# Swapping residues in an antibody against a Histomonas glycosylhydrolase

Target, a family 20 glycosylhydrolase from Histomonas meleagridis (possibly a single domain): MLGWKTGETTPEWDKKKWDISSAVKSNGTYEITFKYTHGKHRLDMKDVKITCDGKTQGKDKHEGTAGFHHINNVYRITVDKYKEPVMLKAKLRSDGGNDSNGNILIRKV

Starting Fv (heavy chain H:, light chain L:, each numbered sequentially): VH: QVQLVQSGGGLVQPGGSLRVSCAASGFTLSGYFMDWVRQAPGKGFEWVGRSKYYSDEWTTEYAASVRGRFTISRHTSEDLLYLELNTVKTEDTAVYFCARDARDLFDDGKHSGAFAIWGQGTMVTVSS VL: DIQMTQSPSSVSASVGDRVIITCRASQGIYYSLAWYQQKPGRAPRLLIYDASKLQSGVPSRFSGRGSGTEFTLTINSLQPEDFATYYCQQSFSTVDTFGGGTKVEIK

Here is the predicted structure of the unmutated complex.
């Protein structure tokens, strides 16, 4: 399951990547949701992108947060030139500490 | 004014139970992380546990020293926070404070879980 | 749990003195540290959050600095109302932990 958990994030921005080739099989628009589940530190994210064979796909450039009722944690990215490996990349930090947990949900819209 | 007013406490025998209460005034309790912190006589502080609302459920965390024996709960319509102490030991003797985390639902500029609002404290004495 | 070690355990000082209190964490906690003042029989008062940010209503003679594992609270000109016990607290991990305290006494 894609996600993040206590101890994997810090208050310092850090690059994260996930192989999402199992969830992305074709061109199209994908909805990526950072769904916060529990913890005391909200998740901040930026530079969220999908790459196909190392090449960045379409854009949704907002900076987001998850947790504490923040709603700007959903990204829509269009894949134009599908090719494996398909990677989700983002910079993440957990504001105030390391106690942040959640799931990353991906679906084709 | 924003304040936390505590009640309950007192003398209890080892193995017994009691409940301490914490009432919020001047704010709505449901929007905040709420913690219990204790101070044994002449000693420093020990964090006891935390209650937080996230998404559509309450979650709690406890210090290892009290896990399985203490329960944090809330009465949301009355802005009340409770700490239930069960199977108490003499080392549970302390002043118990409820505290509001400095963060709120739409926190701006506060990153750590500092405690800006404290109740006045409630003494719990565990003695045979 | 993250152990917080405060030093000194006590200090004798006069009004007008500069007092420096140190807190060391057993692992890196970034900026996730707070400082409290407690007078006998009272609840603690938050002074500093996020290592260096002054809480509203706290006099500017109090300052905090540090990051990682080493933190200091400075009282730049001690006043009669500052004789109290001071505690640090980390909030980096799920379990909060406090330093053992520093008692500031009149000389």
């Amino acid at each position: 399951m894609l996600g993040w958990k206590t101890g994997e994030t810090t208050p310092e921005w850090d690059k994260k990547k996930w192989d999402i080739s199992s969830a992305v099989k074709s061109n199209g628009t994908y909805e990526i949701t950072f769904k916060y589940t529990h913890g005391k530190h909200r998740l901040d994210m930026k530079d969220v992108k999908i790459t196909c064979d190392g090449k960045t796909q379409g854009k949704d450039k907002h900076e987001g947060t998850a947790g504490f009722h923040h709603i700007n944690n959903v990204y829509r990215i269009t894949v134009d030139k599908y090719k494996e490996p398909v990677m989700l990349k983002a910079k993440l930090r957990s504001d105030g500490g390391n106690d942040s947990n959640g799931n990353i949900l991906i679906r084709k819209v | 004014q924003v304040q936390l007013v505590q009640s309950g406490g007192g003398l209890v025998q080892p193995g017994g139970s009691l409940r301490v209460s914490c009432a919020a005034s001047g704010f709505t309790l449901s929007g905040y992380f709420m913690d219990w912190v204790r101070q044994a006589p002449g000693k420093g502080f020990e964090w006891v546990g935390r209650s937080k609302y996230y998404s559509d459920e309450w979650t709690t965390e406890y210090a290892a020293s009290v896990r399985g024996r203490f329960t944090i709960s809330r009465h949301t319509s009355e802005d009340l926070l409770y700490l239930e102490l069960n199977t108490v030991k003499t080392e549970d003797t302390a002043v118990y404070f409820c505290a509001r985390d400095a963060r709120d639902l739409f926190d701006d500029g506060k990153h750590s879980g500092a405690f800006a609002i404290w109740g006045q404290g409630t003494m719990v004495t565990v003695s045979s | 749990d993250i152990q917080m070690t405060q030093s000194p355990s006590s200090v004798s000082a006069s009004v007008g003195d500069r007092v420096i209190i140190t807190c060391r964490a057993s692992q890196g906690i970034y900026y996730s540290l707070a400082w409290y003042q407690q007078k006998p029989g009272r609840a603690p008062r938050l002074l500093i959050y996020d290592a260096s940010k002054l809480q509203s209503g706290v006099p500017s003679r109090f300052s905090g600095r540090g990051s990682g594992t080493e933190f200091t609270l400075t009282i730049n000109s001690l006043q009669p109302e500052d004789f109290a016990t001071y505690y640090c607290q980390q909030s980096f991990s799920t379990v909060d932990t406090f330093g053992g305290g520093t008692k500031v006494e009149i000389k």

Every structure and outcome here is a computed prediction, not a measurement.

## Round 1

Q: L:D96, in CDR-L3, forms a salt bridge with target K40. How does L:D96N affect binding?

A: Predicted binding suffers badly, and the starting design remains the template. The variant has no reliable pose. Asparagine keeps the size but removes the charge, so K40 probably needs a negative partner here.

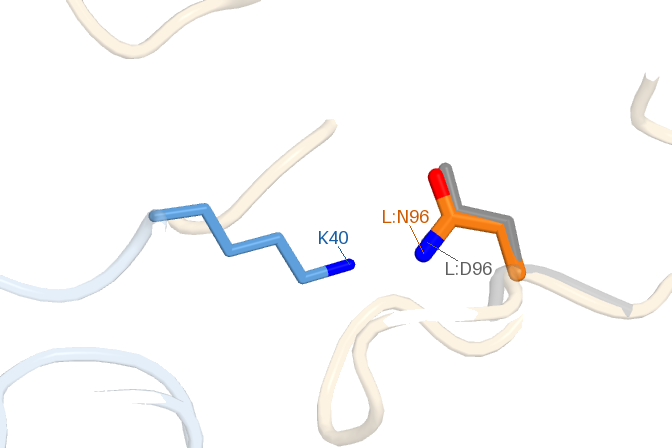
L:D96N near target K40, overlaid on the template's pose, with the old side chain gray, the new one orange and the target blue. Dashes in these pictures mark polar contacts in a single prediction; the text goes by what most predictions agree on, which may be fewer bonds.

## Round 2

Q: In CDR-H2, H:Y53 has no steady target contact and H:S55 grazes target Y36. My colleague thinks H:Y53S with H:S55R weakens binding. Is that true?

A: Yes, predicted binding is far poorer, and the template stays. The variant cannot be placed with confidence, and the sparse original contacts do not explain why.

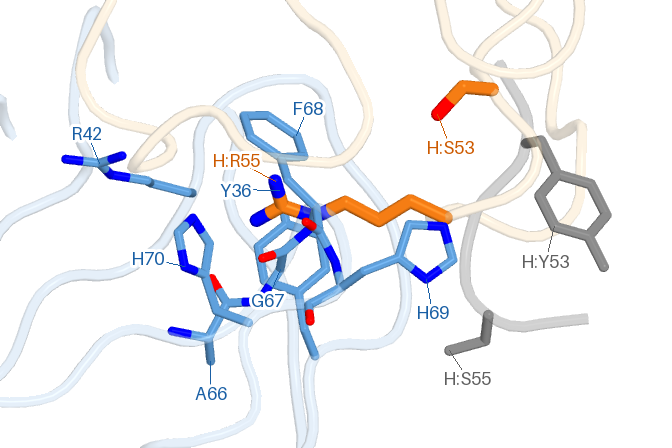
H:Y53S and H:S55R overlaid on the template's pose, near target Y36, R42 and F68.

## Round 3

Q: H:F106, in CDR-H3, rests against target H69. L:F92, in CDR-L3, lies against target P11, G97 and N98, with a backbone hydrogen bond to N98. Do H:F106Y and L:F92I together help or harm?

A: They harm predicted binding greatly, so neither is kept. No dependable pose emerges. Branched isoleucine may fit poorly where a flat ring lay, though the tyrosine could also be responsible.

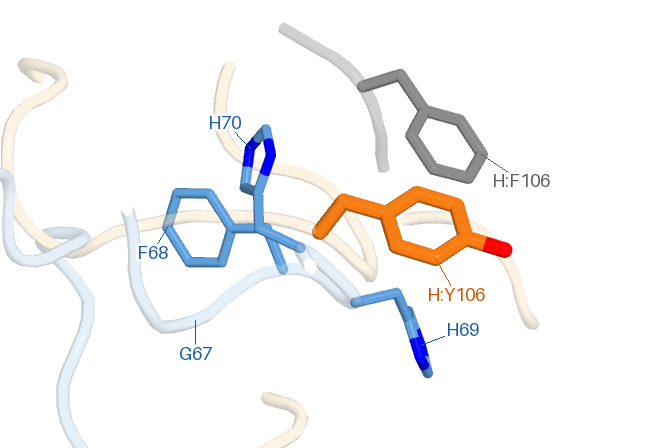
H:F106Y overlaid on the template's pose, near target F68, H69 and H70.

## Round 4

Q: H:F33, in CDR-H1, touches target K40 and F68, while H:Y54, in CDR-H2, touches target Y36, T37 and F68. What is the effect of H:F33W with H:Y54S?

A: It is strongly unfavourable in the prediction, and the template stands. The pose becomes uncertain. Tryptophan may crowd the site, or serine may leave F68 underpacked.

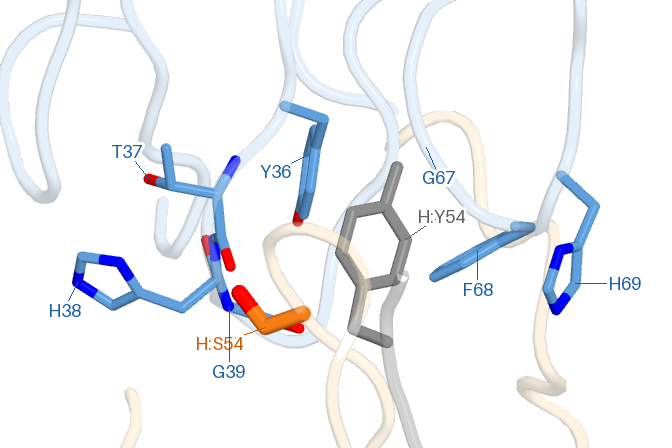
H:Y54S overlaid on the template's pose, near target Y36, T37 and F68.

## Round 5

Q: In CDR-H3, H:F106 contacts target H69, and H:H111 touches and hydrogen-bonds to target D95. Is my colleague right that H:F106T with H:H111Q binds more poorly?

A: No, predicted binding is comparable, and the template is unchanged. The threonine only brushes H69, while the glutamine touches D95 without the hydrogen bond. H:F33 gains contact with target G39. Neither the old ring nor the old hydrogen bond seems essential.

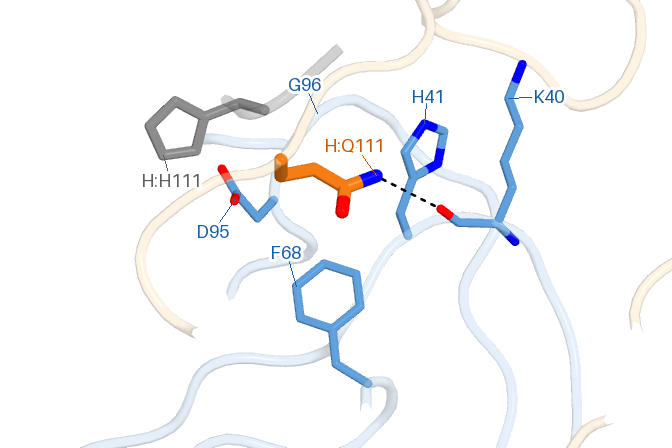
H:H111Q with target D95, G96, K40 and H41.

## Round 6

Q: H:G113, in CDR-H3, makes no lasting contact with the target. Plainly, does H:G113F help or harm?

A: It helps predicted binding, and the variant becomes the template. The ring settles against target K40 and H41, and the H:G109 backbone gains a hydrogen bond to target R42. Hydrogen bonds from H:R103 to the K40 backbone and from H:H111 to target D95 disappear. Filling space beside the lysine's hydrocarbon stem and the histidine ring probably outweighs those losses.

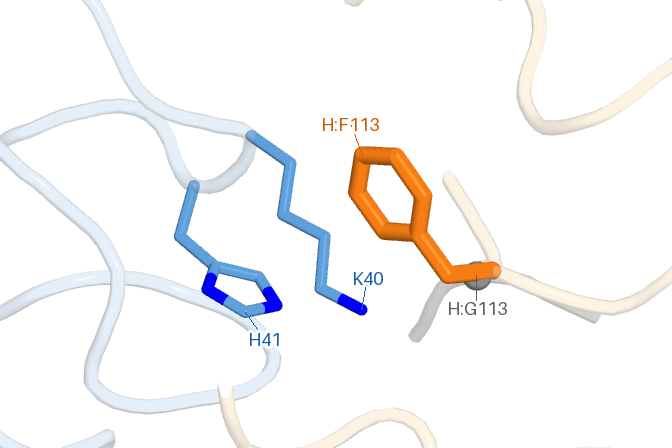
H:G113F with target K40 and H41.

## Round 7

Q: In this template, H:K52 of CDR-H2 has no steady target contact, and H:F106 still leans on target H69. What do H:K52F and H:F106D do to binding?

A: Predicted binding improves, and both swaps enter the template. H:F52 meets target F68, H:D106 makes no persistent contact, and the H:G109 bond to target R42 goes. Aromatic packing on F68 is a plausible cause, as is less positive charge facing a site containing K40 and R42. The pair's contributions cannot be separated.

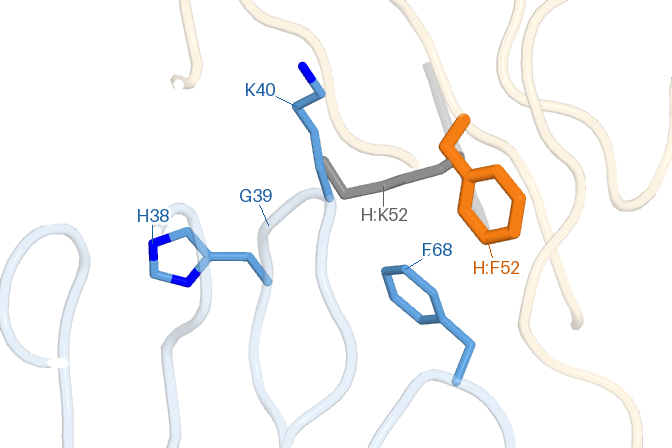
H:K52F with target H38, G39, K40 and F68.

## Round 8

Q: H:E57, in CDR-H2, lacks a stable target contact, and H:H111 now only grazes target K40. My colleague expects H:E57V with H:H111G to weaken binding. Do you agree?

A: No, the variant is predicted to bind more strongly and becomes the template. H:V57 reaches target F68, while H:G111 skims target D95. Valine probably extends the nonpolar surface around F68, although glycine may also let CDR-H3 settle more comfortably.

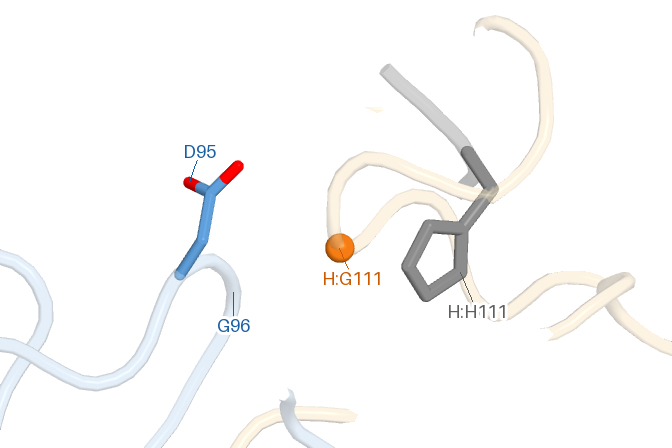
H:H111G near target D95 and G96, with the old binder overlaid on the new pose.

## Round 9

Q: H:F113 sits against target K40 and H41. L:Y31, in CDR-L1, touches target P11 and G96 and hydrogen-bonds to D95 and the G96 backbone. Does H:F113W with L:Y31W help or harm?

A: The pair harms predicted binding and is dropped. H:W113 retains only K40, and L:W31 only P11. H:Y54 gains target Y36, T37 and G67, but H:V57 and H:T59 leave target F68, and H:D104 loses its bond to the target H69 backbone. The larger rings may fit poorly, and tryptophan lacks tyrosine's hydrogen-bonding hydroxyl.

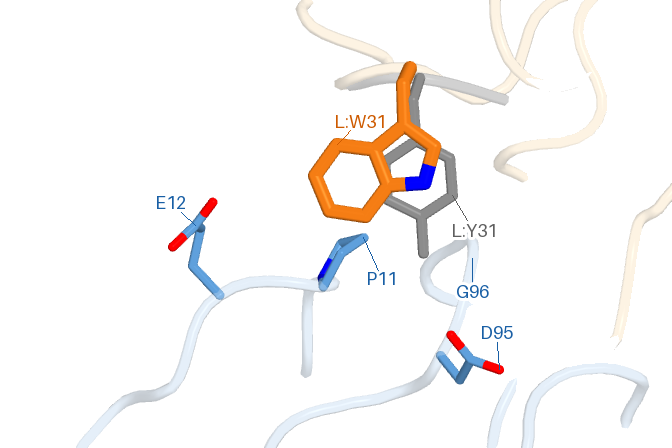
L:Y31W with target P11, E12, D95 and G96.

## Round 10

Q: H:D104, in CDR-H3, touches target F68 and hydrogen-bonds to the backbone of F68 and H69. L:F92 covers target P11, G97 and N98. How would you characterise H:D104E with L:F92L?

A: Predicted binding suffers, and the template stays. Glutamate keeps its F68 interactions and adds target G67, but loses the H69 bond. Leucine gives up only P11. Elsewhere, H:L105 gains F68 and L:S93 bonds to N98, while H:T59 leaves F68 and L:T94 stops packing against target D99. Aspartate's shorter reach, the ring against proline, or both may matter.

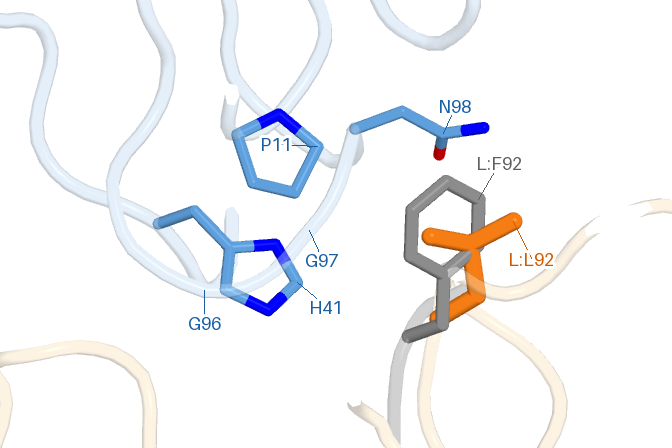
L:F92L with target P11, G97 and N98.

## Round 11

Q: H:F33 contacts target K40 and F68, and H:L105, in CDR-H3, contacts target H69. Would H:F33N with H:L105A bind more poorly, as my colleague believes?

A: Yes, much more poorly in the prediction, so both are discarded. Asparagine hydrogen-bonds to the target G39 backbone, and alanine holds no contact. The pose shifts: H:F52 and H:Y54 meet target H38, while H:F52, H:V57 and H:T59 all lose F68. The larger nonpolar side chains probably help seat the heavy chain.

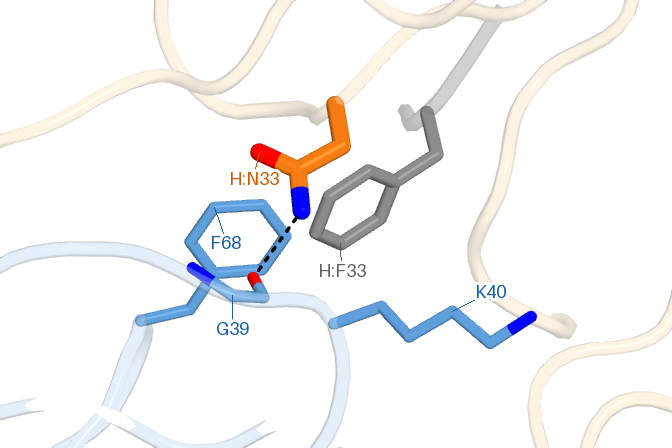
H:F33N with target G39, K40 and F68.

## Round 12

Q: In CDR-L3, L:F92 lies along target P11, G97 and N98, and L:T94 touches and hydrogen-bonds to target D99. Do L:F92S and L:T94M help or harm?

A: They do great harm to predicted binding, and the template stands. No trustworthy pose is found. Serine removes the ring and methionine removes the hydroxyl, so either could loosen the hold on this target loop.

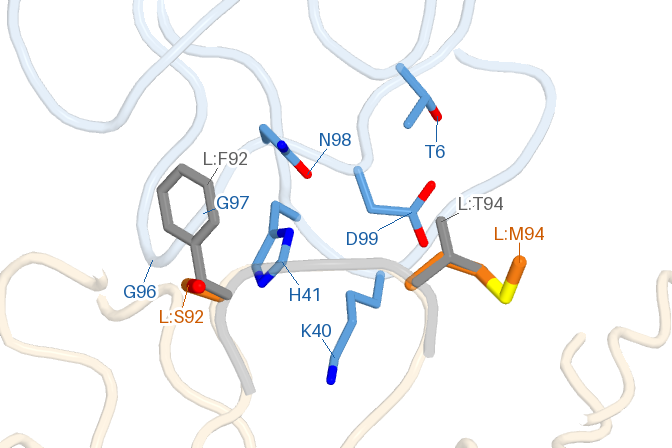
L:F92S and L:T94M with target G97, N98 and D99.

## Round 13

Q: L:D96 still forms its salt bridge with target K40. What effect does L:D96Y have?

A: Predicted binding falls sharply, and the swap is rejected. Tyrosine touches K40 and hydrogen-bonds to it, and H:F33 gains target G39, but H:F52, H:V57 and H:T59 lose target F68. Together with round 1, this suggests that a neutral hydrogen-bond partner cannot replace the charge.

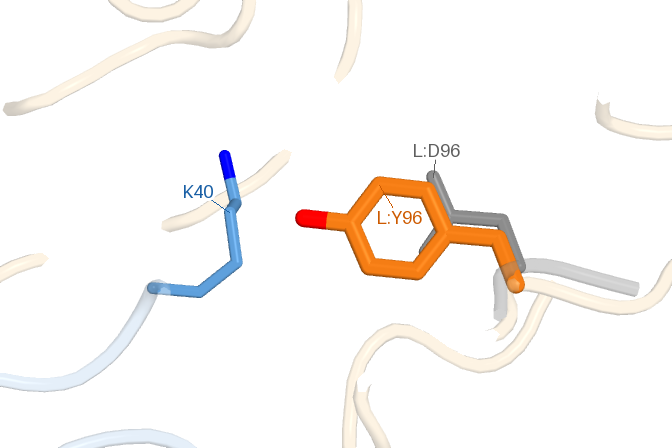
L:D96Y with target K40.

## Round 14

Q: L:Y30, in CDR-L1, rests against target T10, P11 and E12, while L:T94 hydrogen-bonds to target D99. Is my colleague right that L:Y30F with L:T94K weakens binding?

A: Yes, predicted binding is far weaker, and the template stays. Phenylalanine preserves the tyrosine's contacts. Lysine touches D99 but forms neither a hydrogen bond nor a salt bridge. H:Y54 gains target Y36 and G67, while H:F52, H:V57 and H:T59 lose target F68. The lysine is the likelier cause, though it is not tested alone.

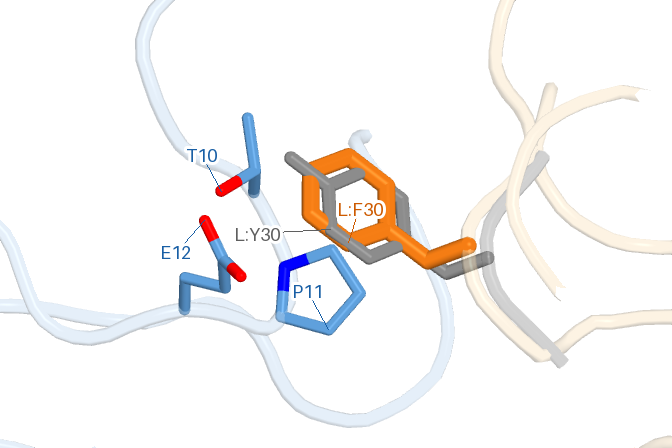
L:Y30F with target T10, P11 and E12.

## What this target wants

The best design comes from round 8 and carries H:K52F, H:E57V, H:F106D, H:H111G and H:G113F. It has a confidently modelled interface and far better predicted binding than the start.

Its sequence: VH: QVQLVQSGGGLVQPGGSLRVSCAASGFTLSGYFMDWVRQAPGKGFEWVGRSFYYSDVWTTEYAASVRGRFTISRHTSEDLLYLELNTVKTEDTAVYFCARDARDLDDDGKGSFAFAIWGQGTMVTVSS VL: DIQMTQSPSSVSASVGDRVIITCRASQGIYYSLAWYQQKPGRAPRLLIYDASKLQSGVPSRFSGRGSGTEFTLTINSLQPEDFATYYCQQSFSTVDTFGGGTKVEIK

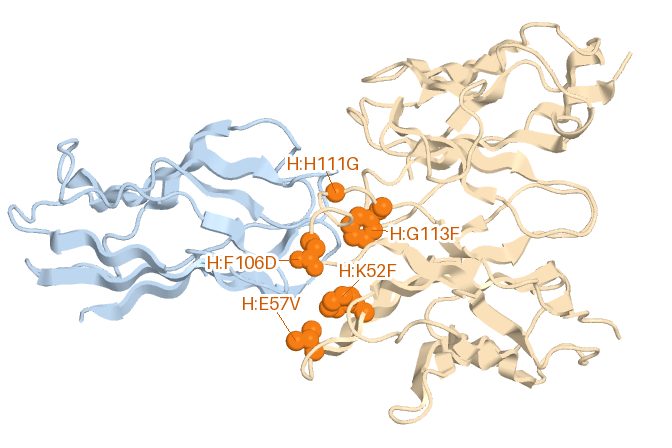
The final complex, with the target pale blue, the binder pale orange and side chains that differ from the start as orange spheres.

Around target K40, the predictions favor a negative charge at L:D96 and phenylalanine at H:F113, which also covers H41. Single swaps support both choices; the remaining advice rests on paired swaps and contacts.

Around target F68 and H69, they favor aromatic or nonpolar surface from H:F33, H:F52, H:V57 and H:L105, supported by H:T59, with the short H:D104 bonding to the backbone. H:106 and H:111 need not keep their rings.

Along target T10–E12 and D95–D99, they favor rings at L:Y30, L:Y31 and L:F92, with hydroxyls at L:Y31 and L:T94 for the target's aspartates.

Avoid neutralising L:D96, and be wary of shrinking L:F92, lengthening L:T94 or enlarging fitted rings to tryptophan. Contacts gained elsewhere repeatedly fail to rescue predicted binding when the packing around F68 comes apart.